The target is a STAS/SEC14 domain-containing protein from Flavobacteriaceae.

Target sequence: MGKVLTYPFGKITIYDNYLIAVMNEGVTILPELNDVLENISNDYFSGKNFVYITHRLNSYAVDPNIYFRTSKIENLVGFAVVSGKKIVIDNTDLESVFLSKPFKTYNNLDEAIKWANDLCES

Starting minibinder: GEEARRELLALMRLTAYFNFLADEAGGNDEVVFRNTLNILRRNAKEAGIEVSEEEMKRIISEALEKVKQ

This is the structural model for those sequences.
Amino acid sequence: MGKVLTYPFGKITIYDNYLIAVMNEGVTILPELNDVLENISNDYFSGKNFVYITHRLNSYAVDPNIYFRTSKIENLVGFAVVSGKKIVIDNTDLESVFLSKPFKTYNNLDEAIKWANDLCES
Amino acid sequence: GEEARRELLALMRLTAYFNFLADEAGGNDEVVFRNTLNILRRNAKEAGIEVSEEEMKRIISEALEKVKQ
Repeated sequence: MGKVLTYPFGKITIYDNYLIAVMNEGVTILPELNDVLENISNDYFSGKNFVYITHRLNSYAVDPNIYFRTSKIENLVGFAVVSGKKIVIDNTDLESVFLSKPFKTYNNLDEAIKWANDLCES
Repeated sequence: GEEARRELLALMRLTAYFNFLADEAGGNDEVVFRNTLNILRRNAKEAGIEVSEEEMKRIISEALEKVKQ
């Protein structure tokens, strides 16, 4: 069981090589979330790499501009989205505009965790 | 300029598409539509580029239709 951090926008659970974020229904995730992620990196992942996993259990919107600043967190080495439906993302469009780090989608949490552990061991 | 506006509109299309694609698995389309529109408004304001409400709504509607295909 990882350490749970509770915010107005949702909950973030901290594990050894990754965190799992569950955003609340109806929120809008704006670039200001990066201040929270920088604090988490410093407080819980100092000196080690980690992966950001979002488990989409609720409907919410994201401003993809968050990813420009999130990509600058040096030890945040990848992003995963877990959804009940497979998400197909065109690498040319999204990676060239928003994401400068590995981005994966999965339909179950265990696969995302395995990827996160593999990515951090590399 | 016109190039900056074109780039902003392209980003708006990707933003809308991303949000509906990520929410497709049983989400609330009305919530996602409304919140995406708020994001597009903010982005246009921050860029100092005029994009009408009608154009932003059309971008979001087209993204929703694309995800349904």

Every structure and binding outcome here comes from computation, and nothing has been measured.

Round 1 applies D23L/G27S/R42E to the starting binder, and the combination is predicted to be deleterious. It removes an acid from helix 1, gives a loop glycine a side chain and reverses a charge on helix 2. Neither version can be placed reliably on the target, so there are no contacts to explain the loss.

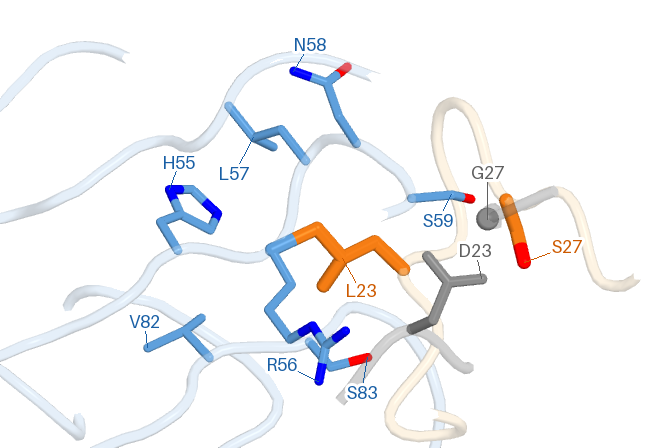
D23L and G27S near target R56, N58 and S59, with the old binder laid onto the new pose, old side chains in gray, new ones in orange and target residues in blue. The close-ups each come from a single predicted structure, whose polar contacts are dashed; the text follows the consensus of the predictions, so the two can differ.

Round 2 tries R42E alone, which is predicted to bind more weakly than the start. The binding mode is still uncertain. This charge reversal may account for part of the previous loss, but that does not clear the other two swaps.

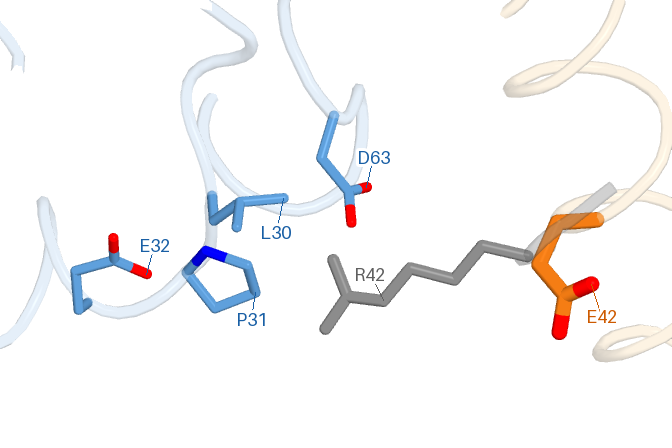
R42E with target L30, P31, E32 and D63.

In round 3, L14D comes out neutral in the prediction. Trading leucine for an acid on helix 1 is a big chemical change, but with neither complex well defined, the tie says little about what this position prefers.

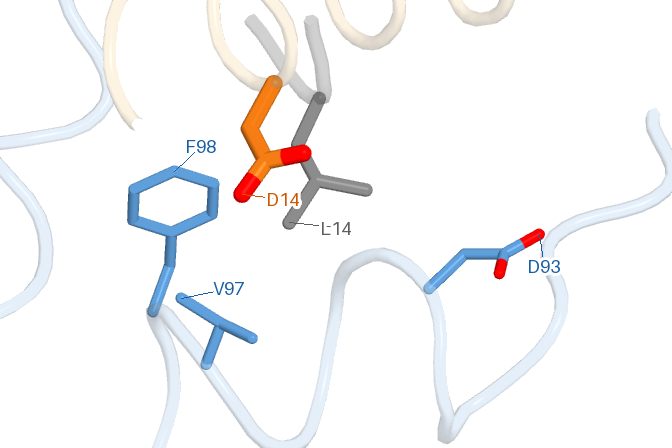
L14D beside target D93, V97 and F98.

Round 4, V32I, is also predicted to be neutral. The branched side chain on helix 2 grows by one carbon, and the binder still has no settled position on the target.

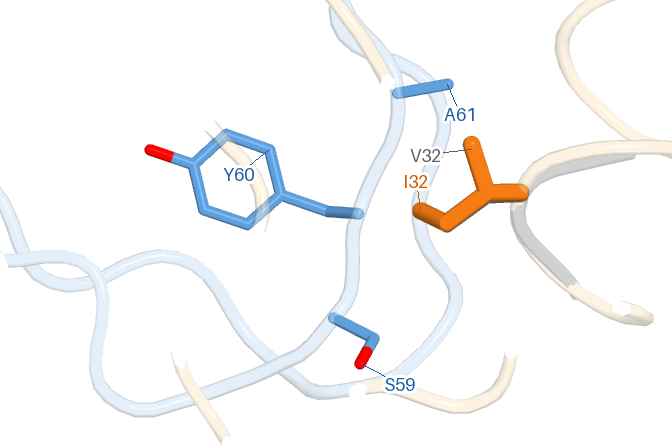
V32I near target S59, Y60 and A61.

Round 5 makes the loop swap N28S, computed to be unfavorable. Serine is a shorter polar residue than asparagine, but the structures are too uncertain to show why that matters. The start remains the best design so far.

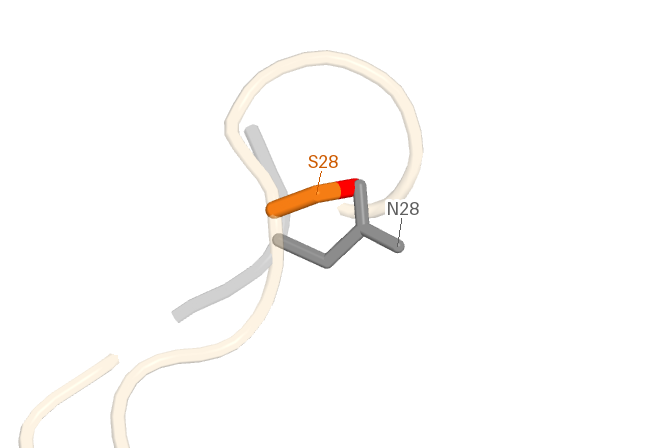
N28S, with the old binder laid onto the new pose and no target residue near enough to draw.

Round 6 combines L21K/A22L/N43R, and the result is predicted to bind far more tightly. A well-defined complex now appears. On helix 1, binder K21 lies against target V88 and I89 and hydrogen bonds to the V88 backbone. Binder L22 packs against target R56, V81 and I89, while its own backbone hydrogen bonds to R56. On helix 2, binder R43 forms a salt bridge with target D63.

Leucine plausibly fills space that alanine cannot, and arginine brings reach and charge that asparagine lacks. Because the swaps arrive together, none can claim the gain alone. All three are carried forward.

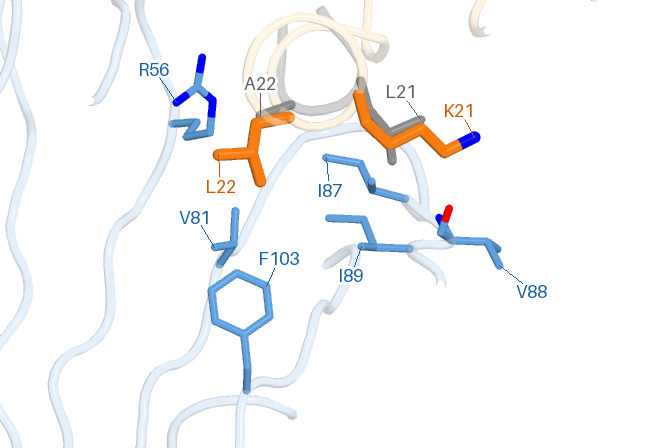
A22L and L21K among target R56, V81, V88 and I89.

Round 7 adds A10E, with essentially no predicted change from the new best design so far. Neither alanine nor glutamate keeps up a contact with the target from this part of helix 1, which probably explains the indifference. The swap is not kept.

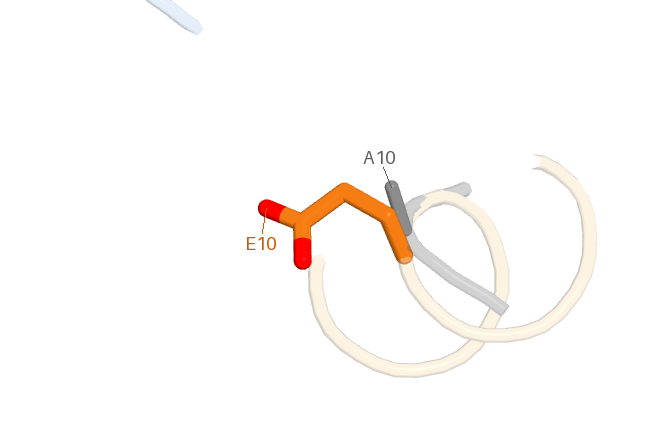
A10E, with no target residue close enough to be shown.

In round 8, R43D is predicted to be deleterious. Binder R43 pairs with target D63, whereas aspartate puts a second negative charge next to that acid. Replacing attraction with repulsion is the likely cost, and the result suggests that R43 contributes to the gain in round 6.

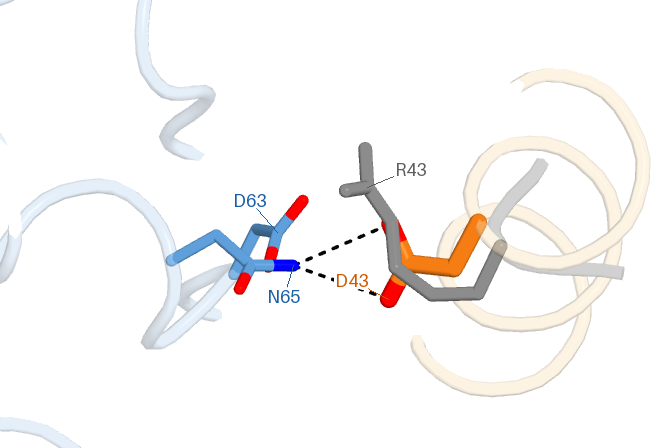
R43D next to target D63 and N65.

Round 9 tests V32Y, which is computed to be strongly unfavorable. The valine on helix 2 only grazes target S59 and Y60, and with tyrosine there the complex is no longer reliably defined. The ring may be too large for the space, so a light contact should not be read as room to grow.

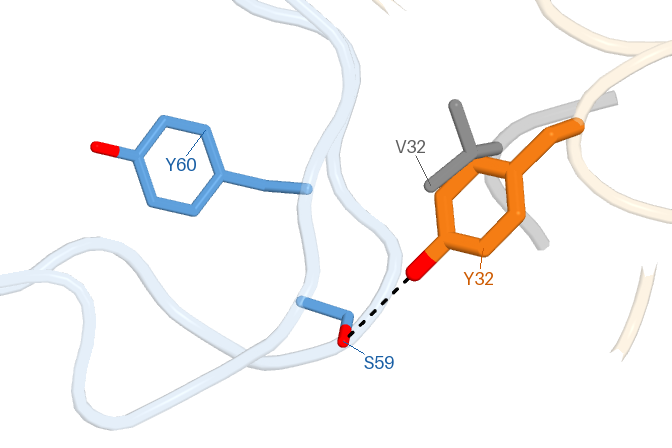
V32Y by target S59 and Y60.

With D23Y in round 10, the binder is predicted to bind much more weakly. Binder D23 makes a salt bridge with target R56 and a hydrogen bond to target S59, both natural jobs for a short carboxylate. Tyrosine is uncharged and far bulkier, and the variant has no dependable placement. Lost charge, added size or both could be responsible.

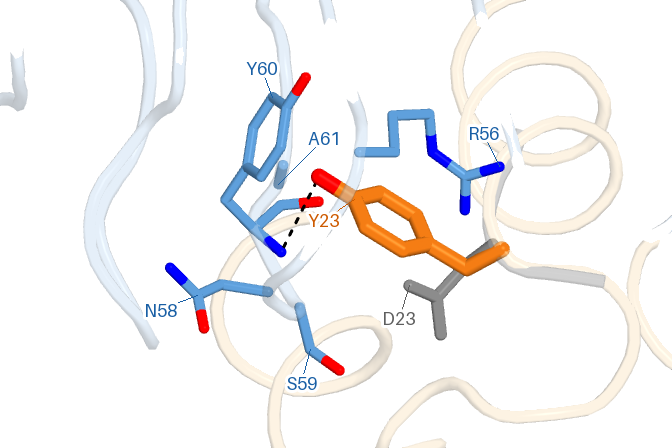
D23Y with target R56, N58, S59 and Y60.

Round 11 puts T15W on helix 1 and is predicted to be deleterious. Both threonine and tryptophan rest on target P64, so the larger ring finds no new partner. Nearby, binder F18 exchanges its contact with target F103 for one with F98, and binder L22 picks up target I87. The extra bulk may be nudging the helix into a poorer fit.

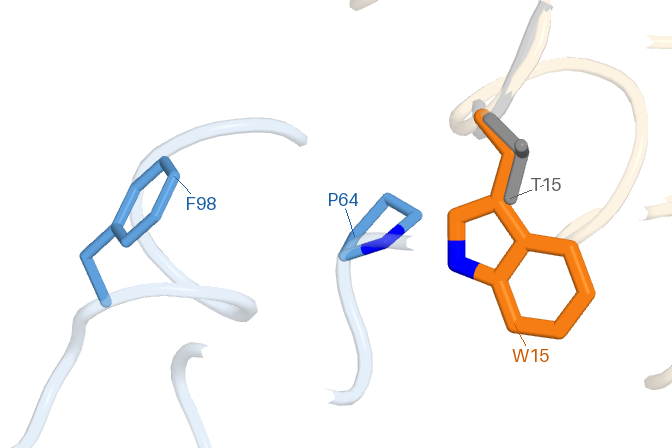
T15W near target P64 and F98.

Round 12 brings F18V/D23L/R43G, a set computed to be highly unfavorable. Binder F18 normally sits among target V62, Y67, L94 and F103, a largely hydrophobic patch that valine would struggle to fill. The other two swaps remove the binder's charged partners for target R56 and D63. No clear binding mode survives, and the share due to F18V cannot be separated out.

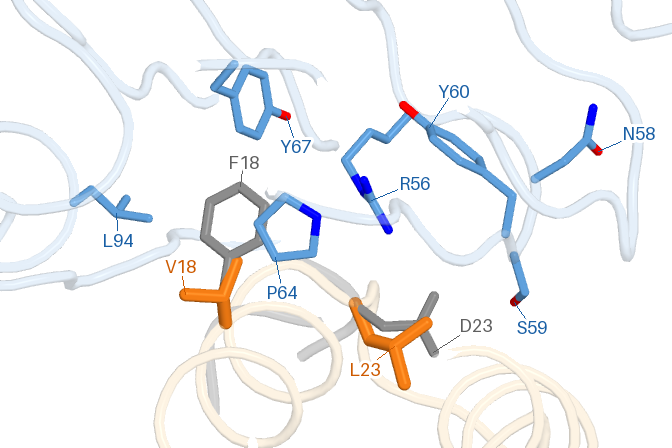
F18V and D23L with target R56, S59, Y67 and L94.

In round 13, R42H is predicted to weaken binding. Binder R42 lies along target L30 and forms a salt bridge with target E32, while histidine holds no lasting contact. Being shorter and mostly uncharged, it probably cannot do either job, and in this background the loss appears to matter.

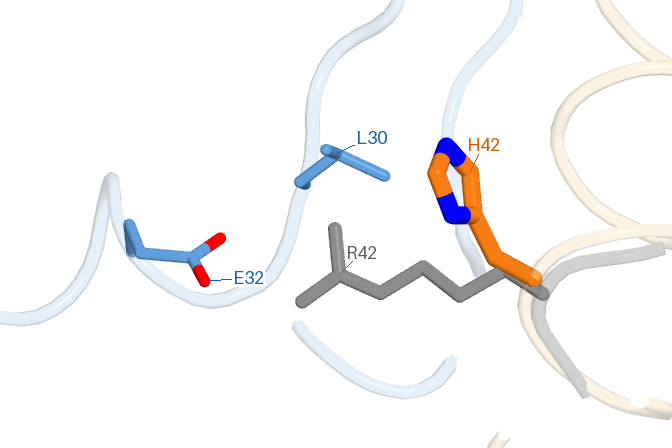
R42H beside target L30 and E32.

Round 14 makes G26L at the end of helix 1, and it is predicted to be strongly beneficial. Glycine has no stable contact here, whereas leucine packs against target N58. Other contacts shift too: binder L14 gains target L94, binder F18 gains target I89, and binder E24 gains target K85. Meanwhile, binder K21 leaves target I89, and binder N28 and N35 lose hydrogen bonds to target S59 and T28, respectively.

The benefit may come from the new packing, from leucine's greater helix propensity, or from the helix settling differently along its length. This variant becomes the best design so far.

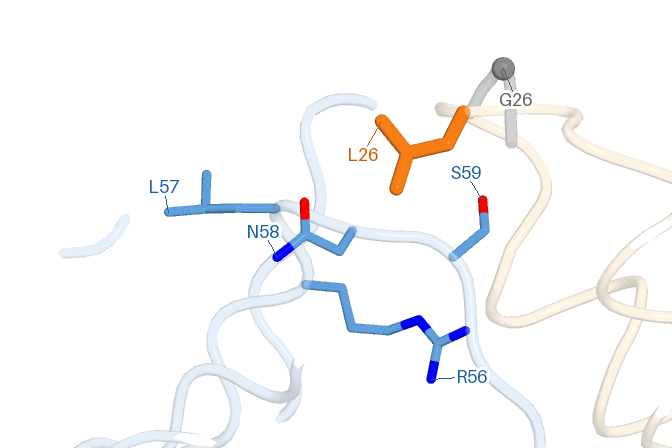
G26L alongside target R56, L57, N58 and S59.

Round 15 changes the same position with L26D, which is predicted to bind far more weakly. Aspartate gives up target N58 and instead contacts target K85, forming a salt bridge. Binder L14, F18 and E24 lose target D93, I89 and K85, respectively, although binder L22 gains target I89. The new ion pair apparently cannot pay for the lost packing. Aspartate, like glycine, is also a poorer helix former than leucine, which fits the preference seen here.

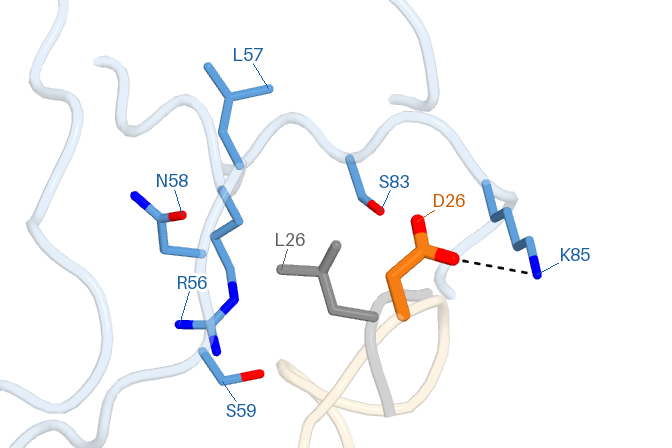
L26D with target N58, S59, S83 and K85.

Round 16 repeats R42E, now on the design carrying L26, and the prediction is neutral. Glutamate loses the packing against target L30 and the salt bridge with target E32. Elsewhere, binder N35 trades a hydrogen bond to the backbone of target V27 for one to T28 and a contact with A61, and binder E24 leaves target K85.

The N35 rearrangement might compensate, but the contacts do not clearly explain why losing arginine is tolerated here and costly in rounds 2 and 13. The surrounding sequence differs each time. R42 stays.

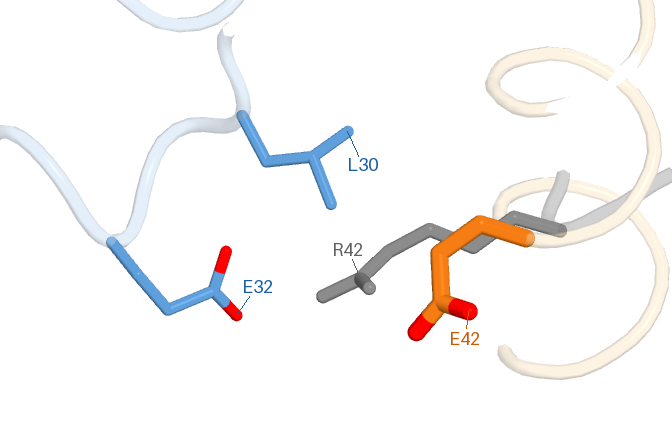
R42E near target L30 and E32.

Round 17, I39N on helix 2, is computed to be very unfavorable. Isoleucine spans target T28, A61, V62 and D63, while asparagine touches only D63. The salt bridge from binder R42 to target E32 also goes, as does the contact from binder E24 to target K85. Both of those vanish in round 16 without a penalty, which points to the lost hydrophobic packing at position 39 as the main cause.

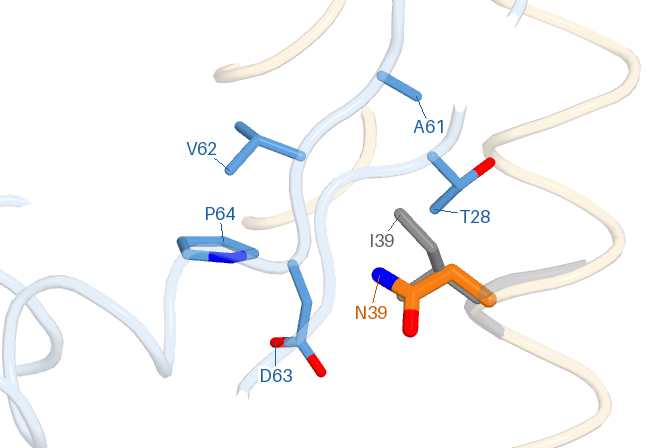
I39N among target T28, A61, V62 and D63.

Round 18 tries Y17L/F18Y/I39S, predicted to be severely deleterious. Binder Y17 only brushes target V88, D90, N91 and L94, and leucine keeps no regular contact. At position 18, tyrosine adds a hydrogen bond to target Y67 and still packs against P64, Y67 and L94, but loses target V62, I89 and F103. Serine at 39 scarcely reaches target D63.

A small polar residue at 39 could explain much of the damage, given round 17. The hydroxyl at 18 may also suit its greasy surroundings poorly, but this round cannot tell the effects apart.

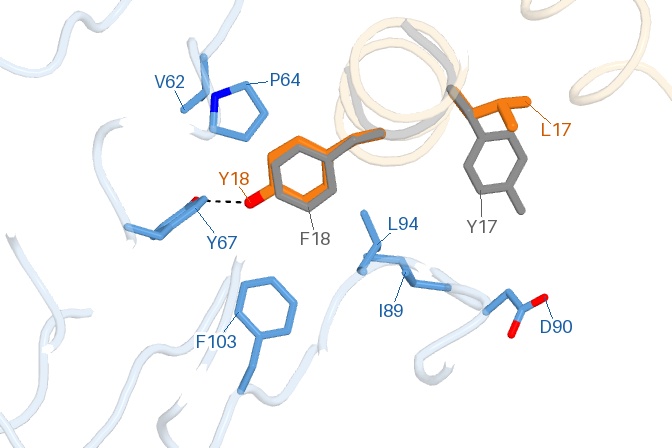
F18Y and Y17L with target P64, Y67, I89, L94 and F103.

In round 19, V31L on helix 2 is predicted to be beneficial. Valine contacts only target S59, while leucine keeps that contact and extends to target E25 and G26. Binder N35 also regains its hydrogen bond to target T28. The longer side chain seems to help by bridging two target loops, and the swap is kept.

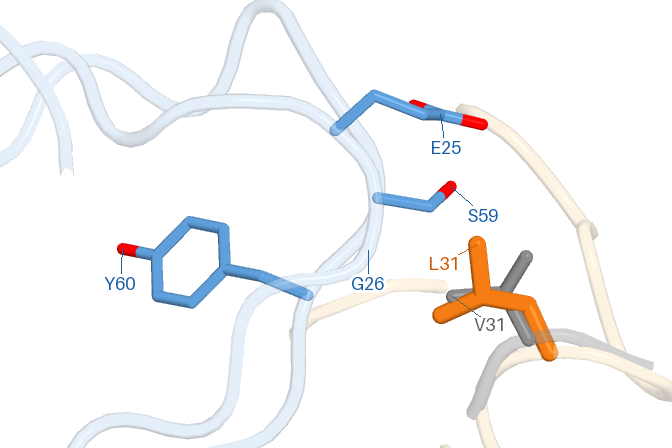
V31L next to target E25, G26, S59 and Y60.

The best design overall is the start plus L21K/A22L/G26L/V31L/N43R. It has a confidently modelled interface and is predicted to bind far more tightly than the starting binder.

Final sequence: GEEARRELLALMRLTAYFNFKLDEALGNDELVFRNTLNILRRRAKEAGIEVSEEEMKRIISEALEKVKQ

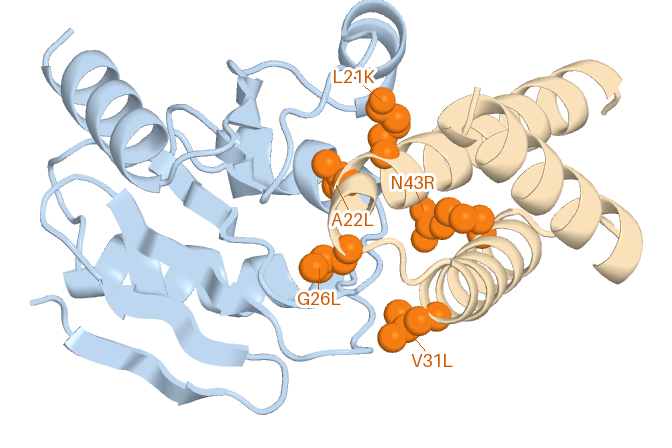
The whole final complex, with the target in pale blue, the binder in pale orange and the side chains that differ from the start as orange spheres.

Against this target, the predictions favor a two-helix face with a hydrophobic center and matched charges around it. On helix 1, binder L11 and L14 cover target V97 and F98, binder F18 sits among target P64, Y67, I89, L94 and F103, and binder L22 meets target R56 and V81. Phenylalanine at 18, lysine at 21 and leucine at 22 are supported only by combined swaps. Single swaps support isoleucine at 39, over target T28 and A61 to D63, and leucines at 26 and 31, against the target loop carrying N58 and S59.

Among polar residues, the predictions favor aspartate at 23 for target R56 and S59, and arginine at 43 for target D63. Binder N19 and N35 hydrogen bond to the target backbone, though neither is varied. Arginine at 42 pairs with target E32, but its value seems to depend on the rest of the design.

The predictions disfavor large aromatics at binder positions 15, 23 and 32, acids at 26 and 43, and small polar residues at 39. They also argue against giving up well-fitted packing to gain a salt bridge or hydrogen bond.